Interviewer: How does an antibody grip a surface where charged side chains, greasy helical patches and exposed loop backbone lie side by side? That is the problem at this site on a COMM domain-containing protein, and our binder is an antibody Fv.

The target is: MQLHFTKDVLPDSVSTDFQNLNKLNEQQFLCLIEILFQFLLEPKETERFMQKLTEFAGQHGMSAGPLRNLMKSVLLVPQGALKKNLTTEQIREDLVTLGLYEDKSALFSQQWGEHYAALSRLAVGQTLMVNQLVDMEWKFGVTVGTSEIYKVGNIFLQLKLVVRKGNSTENIYMELTLPQFYNFLHEMERAKASMECFS

The starting Fv is: VH: EVQLVQSGAEVKKPGASVKVSCKASGYTFTDYDIHWVRQAPGQGLEWIGYIDMKFGITTYRRKFQGRVTMTADTSTSTVYMELSSLRSEDTAVYYCARAPNRHSPWDFDYWGQGTLVTVSS VL: DVQVTQSPSSLSASVGDRVTITCRSSQSVRKYRGKDLLSWYLHKPGKAPQLLIYEASTRASGVPDRFSGSGSGTDFTLTISSLQPEDFATYYCQQFYDNVFTFGQGTKVEIK

In silico complex, binder last:
């Protein structure tokens, strides 16, 4: 099985999942791939995606669990296609190779072509999105041994990084030896020269 | 060996319902769909619909929409077809047949023995 | 809503004859990996139908070479090159589109 969207060897379950998409009629299939593309345009909205799949399953008398698992396999194609910048024809060929009917493959690839500009801009925007370091706190500590061995305790640094992701912040905790801390500072100074750190 | 064993013949009055069973054995039940096909006396084969064992998808020919219900019990590997509001023209032999749910889901390779349903007043 | 018409509705033939049955669909049958999804079945009274040909031209397992299928799009043909005593039966084509399966009305092959 030769595919354009990946060089990896895929589990047989992926091809089986695409073959199971063939059981949808055209209306159901188009509705489902619209849900898929809405998610690809808003990939942070995983809960909304899962909710829409559950609603779709309920509307069509389907089991939601198997549908969600099936859609995990389906996501591999557009994600790989975007990463490798595949043509619409290459995506269509990959879908046919995975076992999707030719008419459904054409519908999917047409929808890909219609959304490609927006998906490409999103990918470029994510590359340019900057995780900003908002604050950095640290504490020095010393391990104290009770043994008489020649070692007088080790100095360590507990580092808290507060990183801005969009409208929220996250804390990242790490513990460094003194040499590791100096190396970390050196790397941060190199990154600062790129205008993205310590603003 | 693959077998599809159907329930026995039934006699019904117009307006009643009939529920025919099809018990599968000799294969992995959820790897195949079950289709229902009937033949009225002196008539050809008529596809009614199918049920997918994995997702629960049912598809019925428009003519039967609203009168047919297909269900499955995976614990007993049995499929049921219920046809309601029976008419005399529903008198037929009803067959279940399996088709793979991948590769060639259009090939009905094994069939049940058939169930005669007679609708008479 | 797809309609499938077989021709002829019946025919009489002798053992050894070449028999040709046609199947016409009101719209193109579905394709899968370049193959038209049209099947042929044999049906004898009191027995379940038997698959003969699938994907327009592929013989099912155990089906003799004398059976062959051809055609594409909307027009398909089943040919029996040399009719045998066991081949007297009713033959059905079946097409598939949009998850709906449609049988032709059947062609009865009888002993002359």
């Amino acid at each position: 099985m030769q595919l354009h969207f990946t060089k990896d060897v895929l589990p047989d379950s992926v091809s089986t999942d695409f073959q199971n998409l063939n059981k949808l009629n055209e209306q159901q299939f188009l509705c489902l791939i619209e849900i898929l593309f809405q998610f690809l345009l808003e990939p942070k909205e995983t809960e909304r995606f899962m909710q829409k799949l559950t609603e779709f399953a309920g509307q069509h008398g389907m089991s939601a669990g198997p549908l969600r698992n099936l859609m995990k396999s389906v996501l591999l194609v557009p994600q790989g296609a975007l990463k490798k910048n595949l043509t619409t024809e290459q995506i269509r060929e990959d879908l046919v190779t995975l076992g999707l009917y030719e008419d459904k493959s054409a519908l999917f690839s047409q929808q890909w072509g219609e959304h490609y500009a927006a998906l490409s801009r999103l990918a470029v925007g994510q590359t340019l999105m900057v995780n900003q370091l908002v604050d950095m706190e640290w504490k020095f500590g010393v391990t104290v041994g009770t043994s008489e061995i020649y070692k007088v305790g080790n100095i360590f640094l507990q580092l808290k990084l507060v990183v801005r992701k969009g409208n929220s912040t996250e804390n990242i905790y790490m513990e460094l030896t003194l040499p590791q801390f100096y190396n970390f500072l050196h790397e941060m100074e190199r990154a600062k020269a790129s205008m993205e750190c310590f603003s | 060996e693959v077998q599809l064993v159907q329930s026995g013949a039934e006699v019904k009055k117009p307006g009643a319902s009939v529920k025919v069973s099809c018990k599968a054995s000799g294969y992995t039940f959820t790897d195949y769909d079950i289709h229902w096909v009937r033949q009225a006396p002196g008539q050809g084969l008529e596809w009614i619909g199918y049920i997918d064992m994995k997702f629960g998808i049912t598809t019925y020919r428009r003519k039967f929409q609203g009168r047919v219900t297909m269900t499955a019990d995976t614990s007993t590997s049995t499929v049921y077809m219920e046809l309601s509001s029976l008419r005399s023209e529903d008198t037929a032999v009803y067959y279940c047949a399996r088709a793979p749910n991948r590769h060639s889901p259009w090939d009905f390779d094994y069939w049940g023995q058939g169930t005669l349903v007679t609708v008479s007043s | 809503d797809v309609q499938v018409t077989q021709s002829p509705s019946s025919l009489s033939a002798s053992v050894g004859d070449r028999v040709t049955i046609t199947c016409r669909s009101s719209q193109s049958v579905r394709k899968y990996r370049g193959k038209d999804l049209l099947s042929w079945y044999l049906h004898k009274p009191g027995k379940a139908p038997q698959l003969l040909i699938y994907e327009a031209s592929t013989r099912a397992s155990g089906v003799p070479d004398r059976f062959s299928g051809s055609g594409s799009g909307t027009d398909f043909t089943l040919t029996i090159s040399s009719l045998q005593p066991e081949d007297f039966a009713t033959y059905y084509c079946q097409q598939f589109y949009d998850n709906v399966f449609t049988f032709g009305q059947g062609t009865k092959v009888e002993i002359k």

Designer: Every structure and binding outcome here is computed, and nothing is measured. Binder residues carry HC or LC for heavy or light chain, and unprefixed residues are the target's. Numbering runs sequentially along each chain.

Interviewer: Evaluate HC Asn101→Ser: better binder, worse binder, or equivalent?

Designer: Equivalent, by prediction. In CDR-H3, asparagine only grazes Asn20 and Lys23, while serine makes a backbone hydrogen bond with Lys23. LC Asp98 also comes near the like-charged Glu26, perhaps offsetting that gain. The start remains our reference, the best design so far.

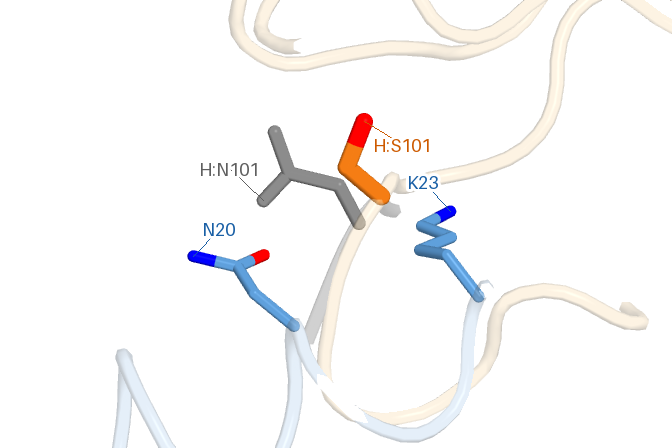
HC Asn101→Ser beside Asn20 and Lys23, with the old side chain gray, the new one orange and target residues blue. Only one of the repeated predictions is pictured each time, with dashes for its possible hydrogen bonds; the discussion ignores those that don't recur across predictions.

Interviewer: How would binding shift with HC Phe55→Leu and LC Gly34→Lys?

Designer: It would probably not shift. In CDR-H2, leucine loses the ring's contact with Asn20 but keeps Pro66, Leu70 and the backbone hydrogen bond to Ser63. In CDR-L1, lysine simply preserves glycine's backbone bond to Glu102. The reference stays.

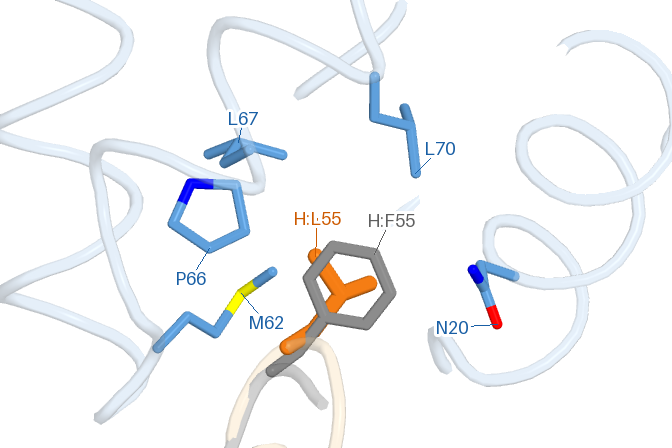
HC Phe55→Leu among Asn20, Met62, Pro66, Leu67 and Leu70.

Interviewer: Would you expect HC Asn101→Ile with LC Asn99→Asp to loosen the hold?

Designer: No, the predicted hold is about unchanged. Isoleucine, like asparagine, only skims the target. In CDR-L3, aspartate gives up hydrogen bonds to the backbone of Lys23 and Leu24, and HC His103 loses its bond to Gln19. The contacts don't explain why these losses are tolerated. Neither substitution is kept.

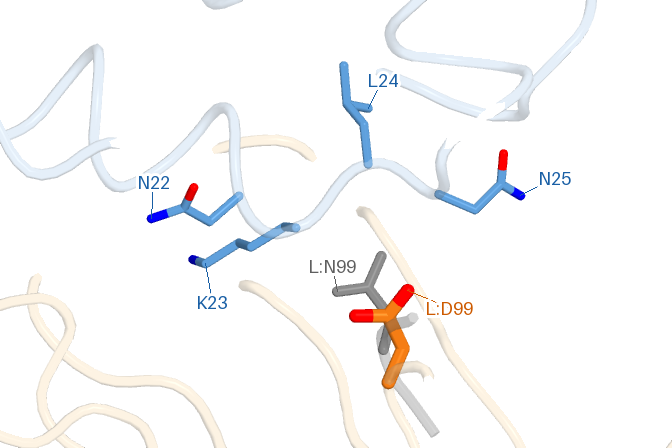
LC Asn99→Asp near Asn22, Lys23, Leu24 and Asn25.

Interviewer: Would HC Ile57→Val with HC Asn101→Asp make the binder better?

Designer: Probably not; it looks unchanged in the prediction. Valine retains the CDR-H2 contact with Met62, and aspartate adds a salt bridge to Lys23. That lysine already pairs with HC Asp33 and HC Asp52, so another acid may add little. Elsewhere, a hydrogen bond to Glu102 forms while those to Gln19 and Gly99 disappear. The reference stands.

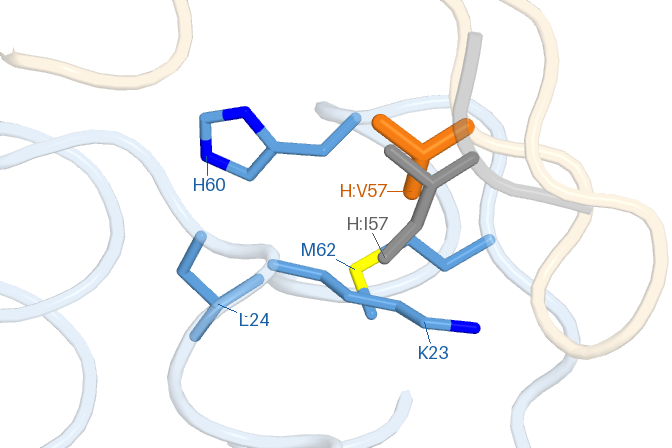
HC Ile57→Val with Lys23, Leu24, His60 and Met62.

Interviewer: What consequence do HC Lys54→Phe and LC Tyr32→Ser have for binding?

Designer: Predicted binding becomes stronger. The CDR-H2 lysine hardly reaches Asn20 and Pro66, whereas phenylalanine lies against both, plus Lys23 and Leu70. Neighbouring HC Phe55 shifts from Asn20 and Pro66 toward Lys23 and Leu24. In CDR-L1, serine keeps tyrosine's contact with Tyr101 but loses Gly99. A ring covering that partly greasy patch plausibly explains the gain, though the paired substitutions cannot be separated. This mutant becomes the reference.

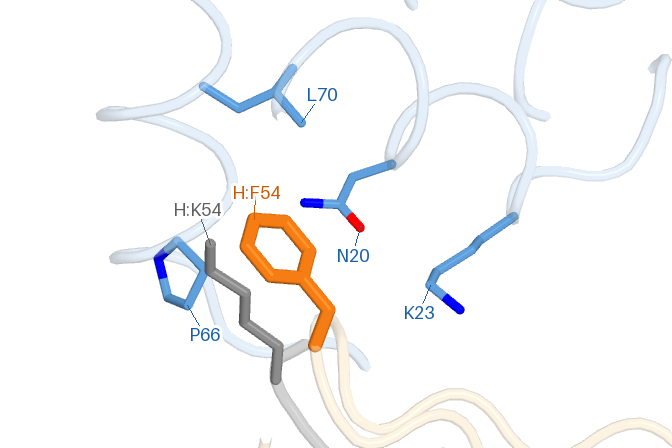
HC Lys54→Phe with Asn20, Lys23, Pro66 and Leu70.

Interviewer: Is LC Arg30→Val an upgrade over the reference?

Designer: Yes, it's a predicted upgrade. This CDR-L1 arginine touches Tyr101 and forms a salt bridge with Asp103, but sits near the positive Lys104. Valine keeps the Tyr101 contact without either charge interaction, and LC Arg33 gains a hydrogen bond to Ser15. Relief from repulsion may help outweigh the lost bridge. Valine is carried forward.

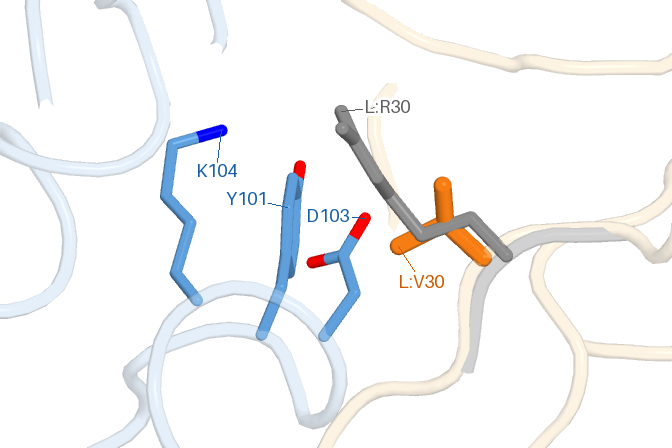
LC Arg30→Val beside Tyr101, Asp103 and Lys104.

Interviewer: How do you rate HC Tyr50→His with LC Asp98→Lys: better, worse, or equivalent?

Designer: Worse, as modelled. In CDR-H2, tyrosine's faint touch on Lys23 gives way to no lasting contact. In CDR-L3, lysine trades a hydrogen bond to the Glu26 backbone for a salt bridge with its side chain, and LC Arg33 loses Ser15. Matching charges is evidently not enough to carry this pair, so the reference stays.

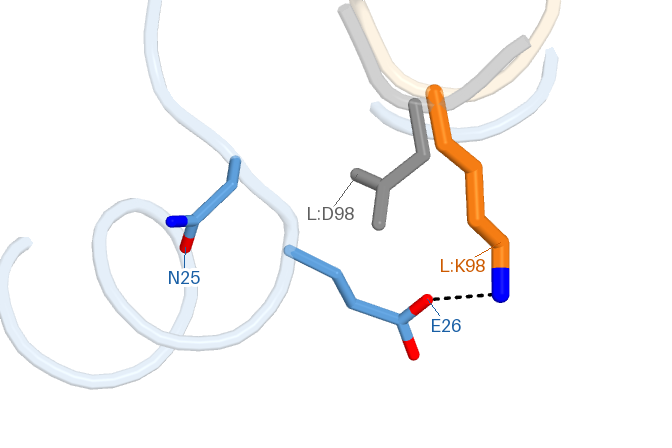
LC Asp98→Lys next to Asn25 and Glu26.

Interviewer: How would binding shift if the binder took on HC Phe55→Ile and HC Ile57→Leu?

Designer: It would be expected to weaken. HC Phe55 nestles among Lys23, Leu24, Met62, Leu67 and Leu70, while isoleucine keeps only the backbone bond to Ser63. HC Leu57 adds Lys23 and Leu24 to its Met62 contact, but HC Phe54 loses Lys23 and Leu70. The smaller, branched isoleucine probably fills the ring's space poorly. Both are dropped.

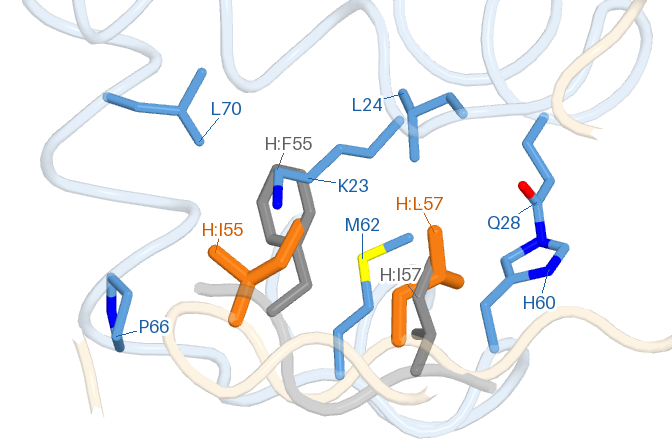
HC Phe55→Ile and HC Ile57→Leu around Lys23, Leu24, Met62, Pro66 and Leu70.

Interviewer: Would you expect LC Lys31→His with LC Arg33→Asn to loosen the hold?

Designer: Yes, the predicted hold loosens greatly. In the reference's CDR-L1, LC Lys31 rests against Glu102 and pairs with its backbone, while LC Arg33 touches Val96 and hydrogen-bonds to Ser15 and the Thr97 backbone. Asparagine may be too short to do that, but the mutant cannot be placed reliably on the target, so its contacts are unknown. The reference is retained.

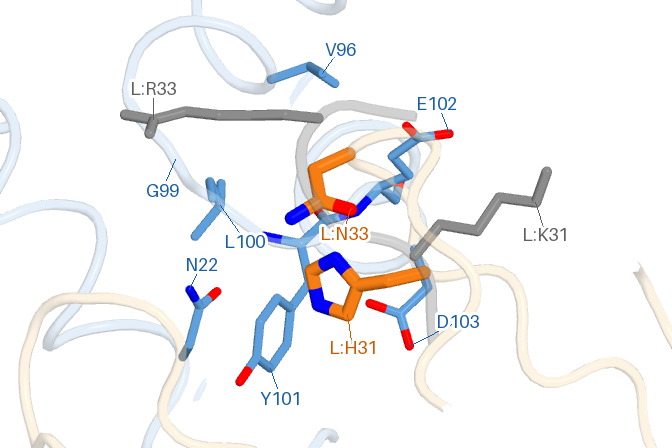
LC Arg33→Asn and LC Lys31→His laid onto the reference's pose, near Val96, Gly99, Tyr101 and Glu102.

Interviewer: Would HC Phe54→Leu with LC Ser32→Ile make the binder better?

Designer: Probably not; the prediction looks far worse. The mutant removes the ring lying against Asn20, Lys23, Pro66 and Leu70, and puts a branched side chain where serine meets Tyr101. Its modelled position is too uncertain to give new contacts, and either substitution could be responsible. Neither goes forward.

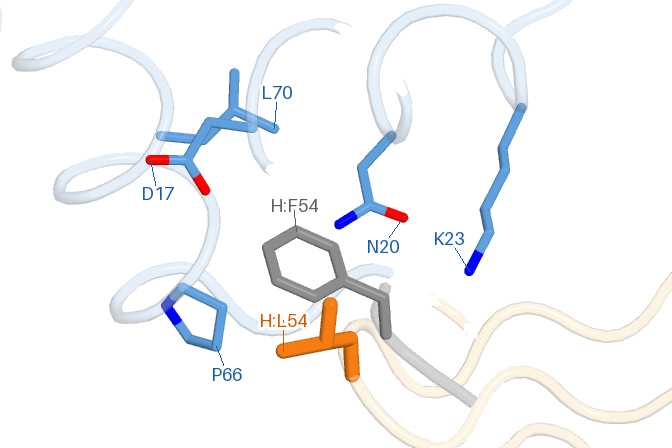
HC Phe54→Leu with Asp17, Asn20, Lys23, Pro66 and Leu70.

Interviewer: What consequence does LC Arg33→Tyr have?

Designer: Computed binding becomes much weaker. Tyrosine leans on Tyr101 in place of arginine's contacts with Ser15, Val96 and Thr97. The loop's other contacts rearrange: LC Ser32 gains backbone bonds to Glu102 and Asp103, while LC Lys31 loses its own and LC Val30 leaves Tyr101. This lone substitution suggests that arginine's reach and hydrogen-bond donors help seat CDR-L1. Arginine stays.

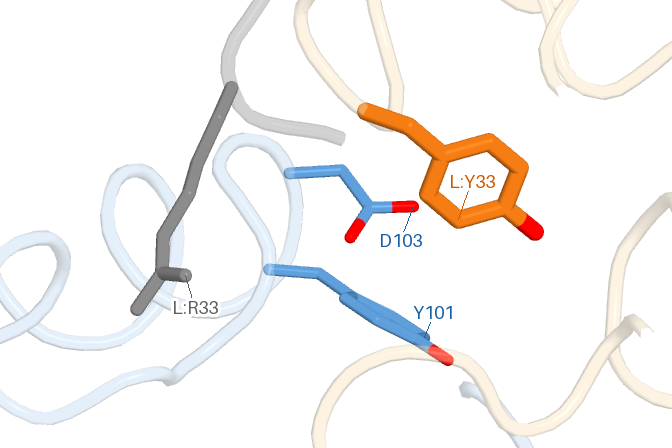
LC Arg33→Tyr near Tyr101 and Asp103, with the old binder laid onto the new pose.

Interviewer: Is HC Ile57→Ser with HC Trp106→His an upgrade?

Designer: Yes, an upgrade in predicted binding. Serine still touches Met62, while in CDR-H3 histidine only brushes Tyr101, which tryptophan rests against. HC Phe55 gains a further backbone hydrogen bond with Ser63, and LC Asp98 meets Asn25, though it also nears the negative Glu26. Packing around Lys23 thins. These mixed changes don't clearly explain the gain, and neither substitution can take sole credit. Both enter the reference.

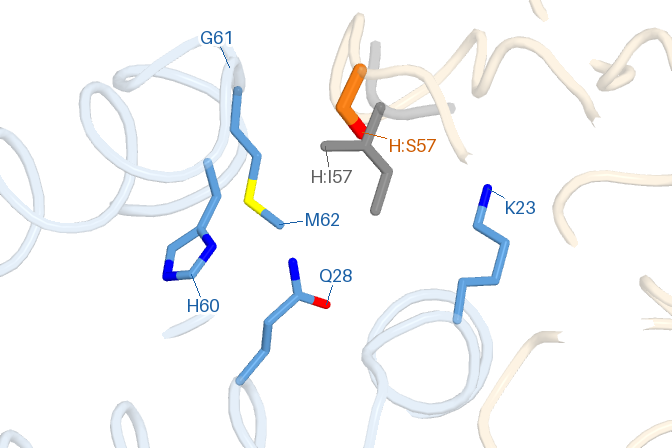
HC Ile57→Ser among Lys23, Gln28, His60, Gly61 and Met62.

Interviewer: Evaluate HC Asp52→Asn with HC Phe54→Leu: better, worse, or equivalent?

Designer: A far worse binder, by prediction. Neutral asparagine loses the CDR-H2 salt bridge and scarcely meets Lys23. Leucine keeps Asn20 and Pro66 but no longer reaches Leu70. A new hydrogen bond from HC Tyr50 to the Lys23 backbone apparently cannot compensate. The lost charge, the lost ring or both may matter, and the reference stands.

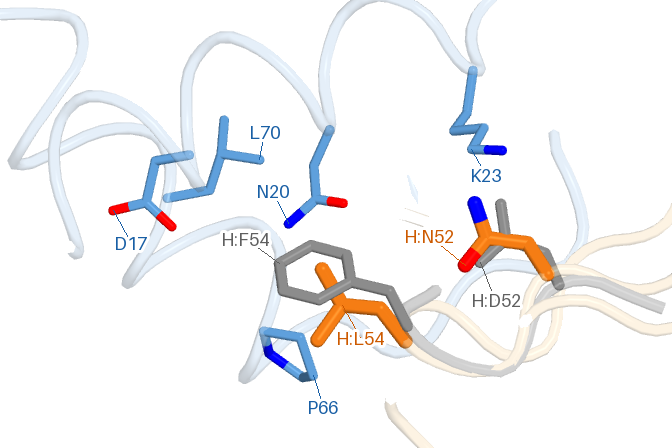
HC Phe54→Leu and HC Asp52→Asn with Asn20, Lys23, Pro66 and Leu70.

Interviewer: How would binding shift with HC Ser57→Tyr and LC Lys31→Arg?

Designer: It would likely weaken, according to the prediction. Tyrosine keeps Met62 and adds a hydrogen bond to the Lys23 backbone. Arginine keeps lysine's contacts with Glu102 and adds a salt bridge. Those look like gains, so the contacts leave this result unexplained. Neither is kept.

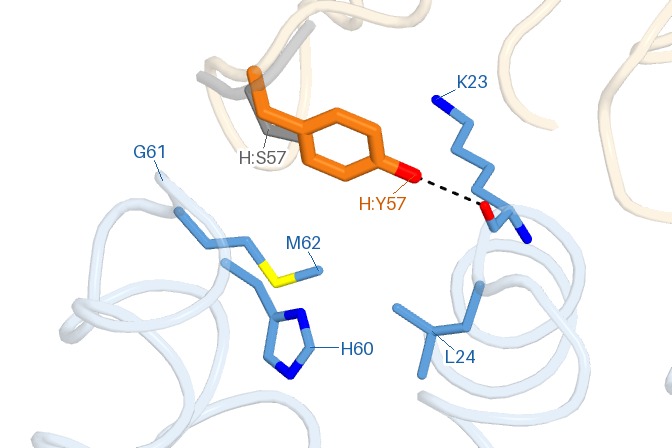
HC Ser57→Tyr near Lys23, Leu24, His60, Gly61 and Met62.

Interviewer: Which design ranks best overall?

Designer: The one combining HC Lys54→Phe, HC Ile57→Ser, HC Trp106→His, LC Arg30→Val and LC Tyr32→Ser. Its predicted binding is far better than the start's, and its interface is modelled with confidence.

Its sequence is: VH: EVQLVQSGAEVKKPGASVKVSCKASGYTFTDYDIHWVRQAPGQGLEWIGYIDMFFGSTTYRRKFQGRVTMTADTSTSTVYMELSSLRSEDTAVYYCARAPNRHSPHDFDYWGQGTLVTVSS VL: DVQVTQSPSSLSASVGDRVTITCRSSQSVVKSRGKDLLSWYLHKPGKAPQLLIYEASTRASGVPDRFSGSGSGTDFTLTISSLQPEDFATYYCQQFYDNVFTFGQGTKVEIK

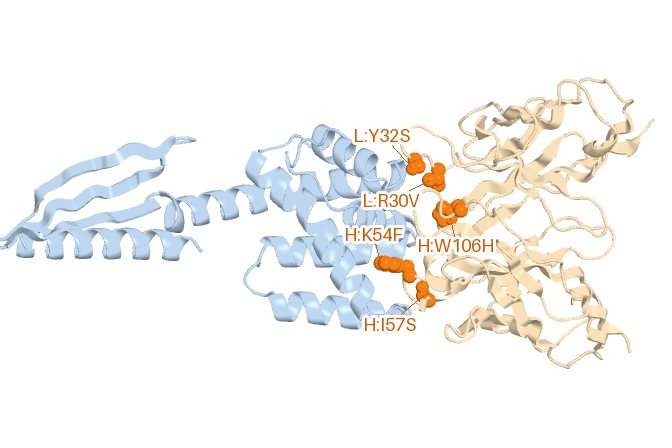
The whole final complex, with the target pale blue, the binder pale orange and side chains that differ from the start as orange spheres.

Interviewer: So what does this target want from a binder?

Designer: On the heavy chain, the predictions favor aromatic rings at HC 54 and HC 55, together covering Asn20, Leu24, Met62, Pro66, Leu67 and Leu70. Beside them, HC Asp33 and HC Asp52 pair with Lys23. On the light chain, they favor LC Arg33 reaching Val96 and the Thr97 backbone, with compact, uncharged LC Val30 and LC Ser32 joining LC Phe96 around Tyr101, and the CDR-L1 backbone bonding to Glu102. HC Ser57 and HC His106 are favored as a pair, while HC 101 appears tolerant.

The predictions argue against replacing LC Arg33 and, less directly, against neutralizing HC Asp52 or shrinking the rings, since those substitutions come paired with others. Leucine at HC 55 is tolerated in the starting background, so that ring's value may depend on its neighbours. Avoid adding salt bridges for their own sake: none of the mutants that gain one is predicted to bind better.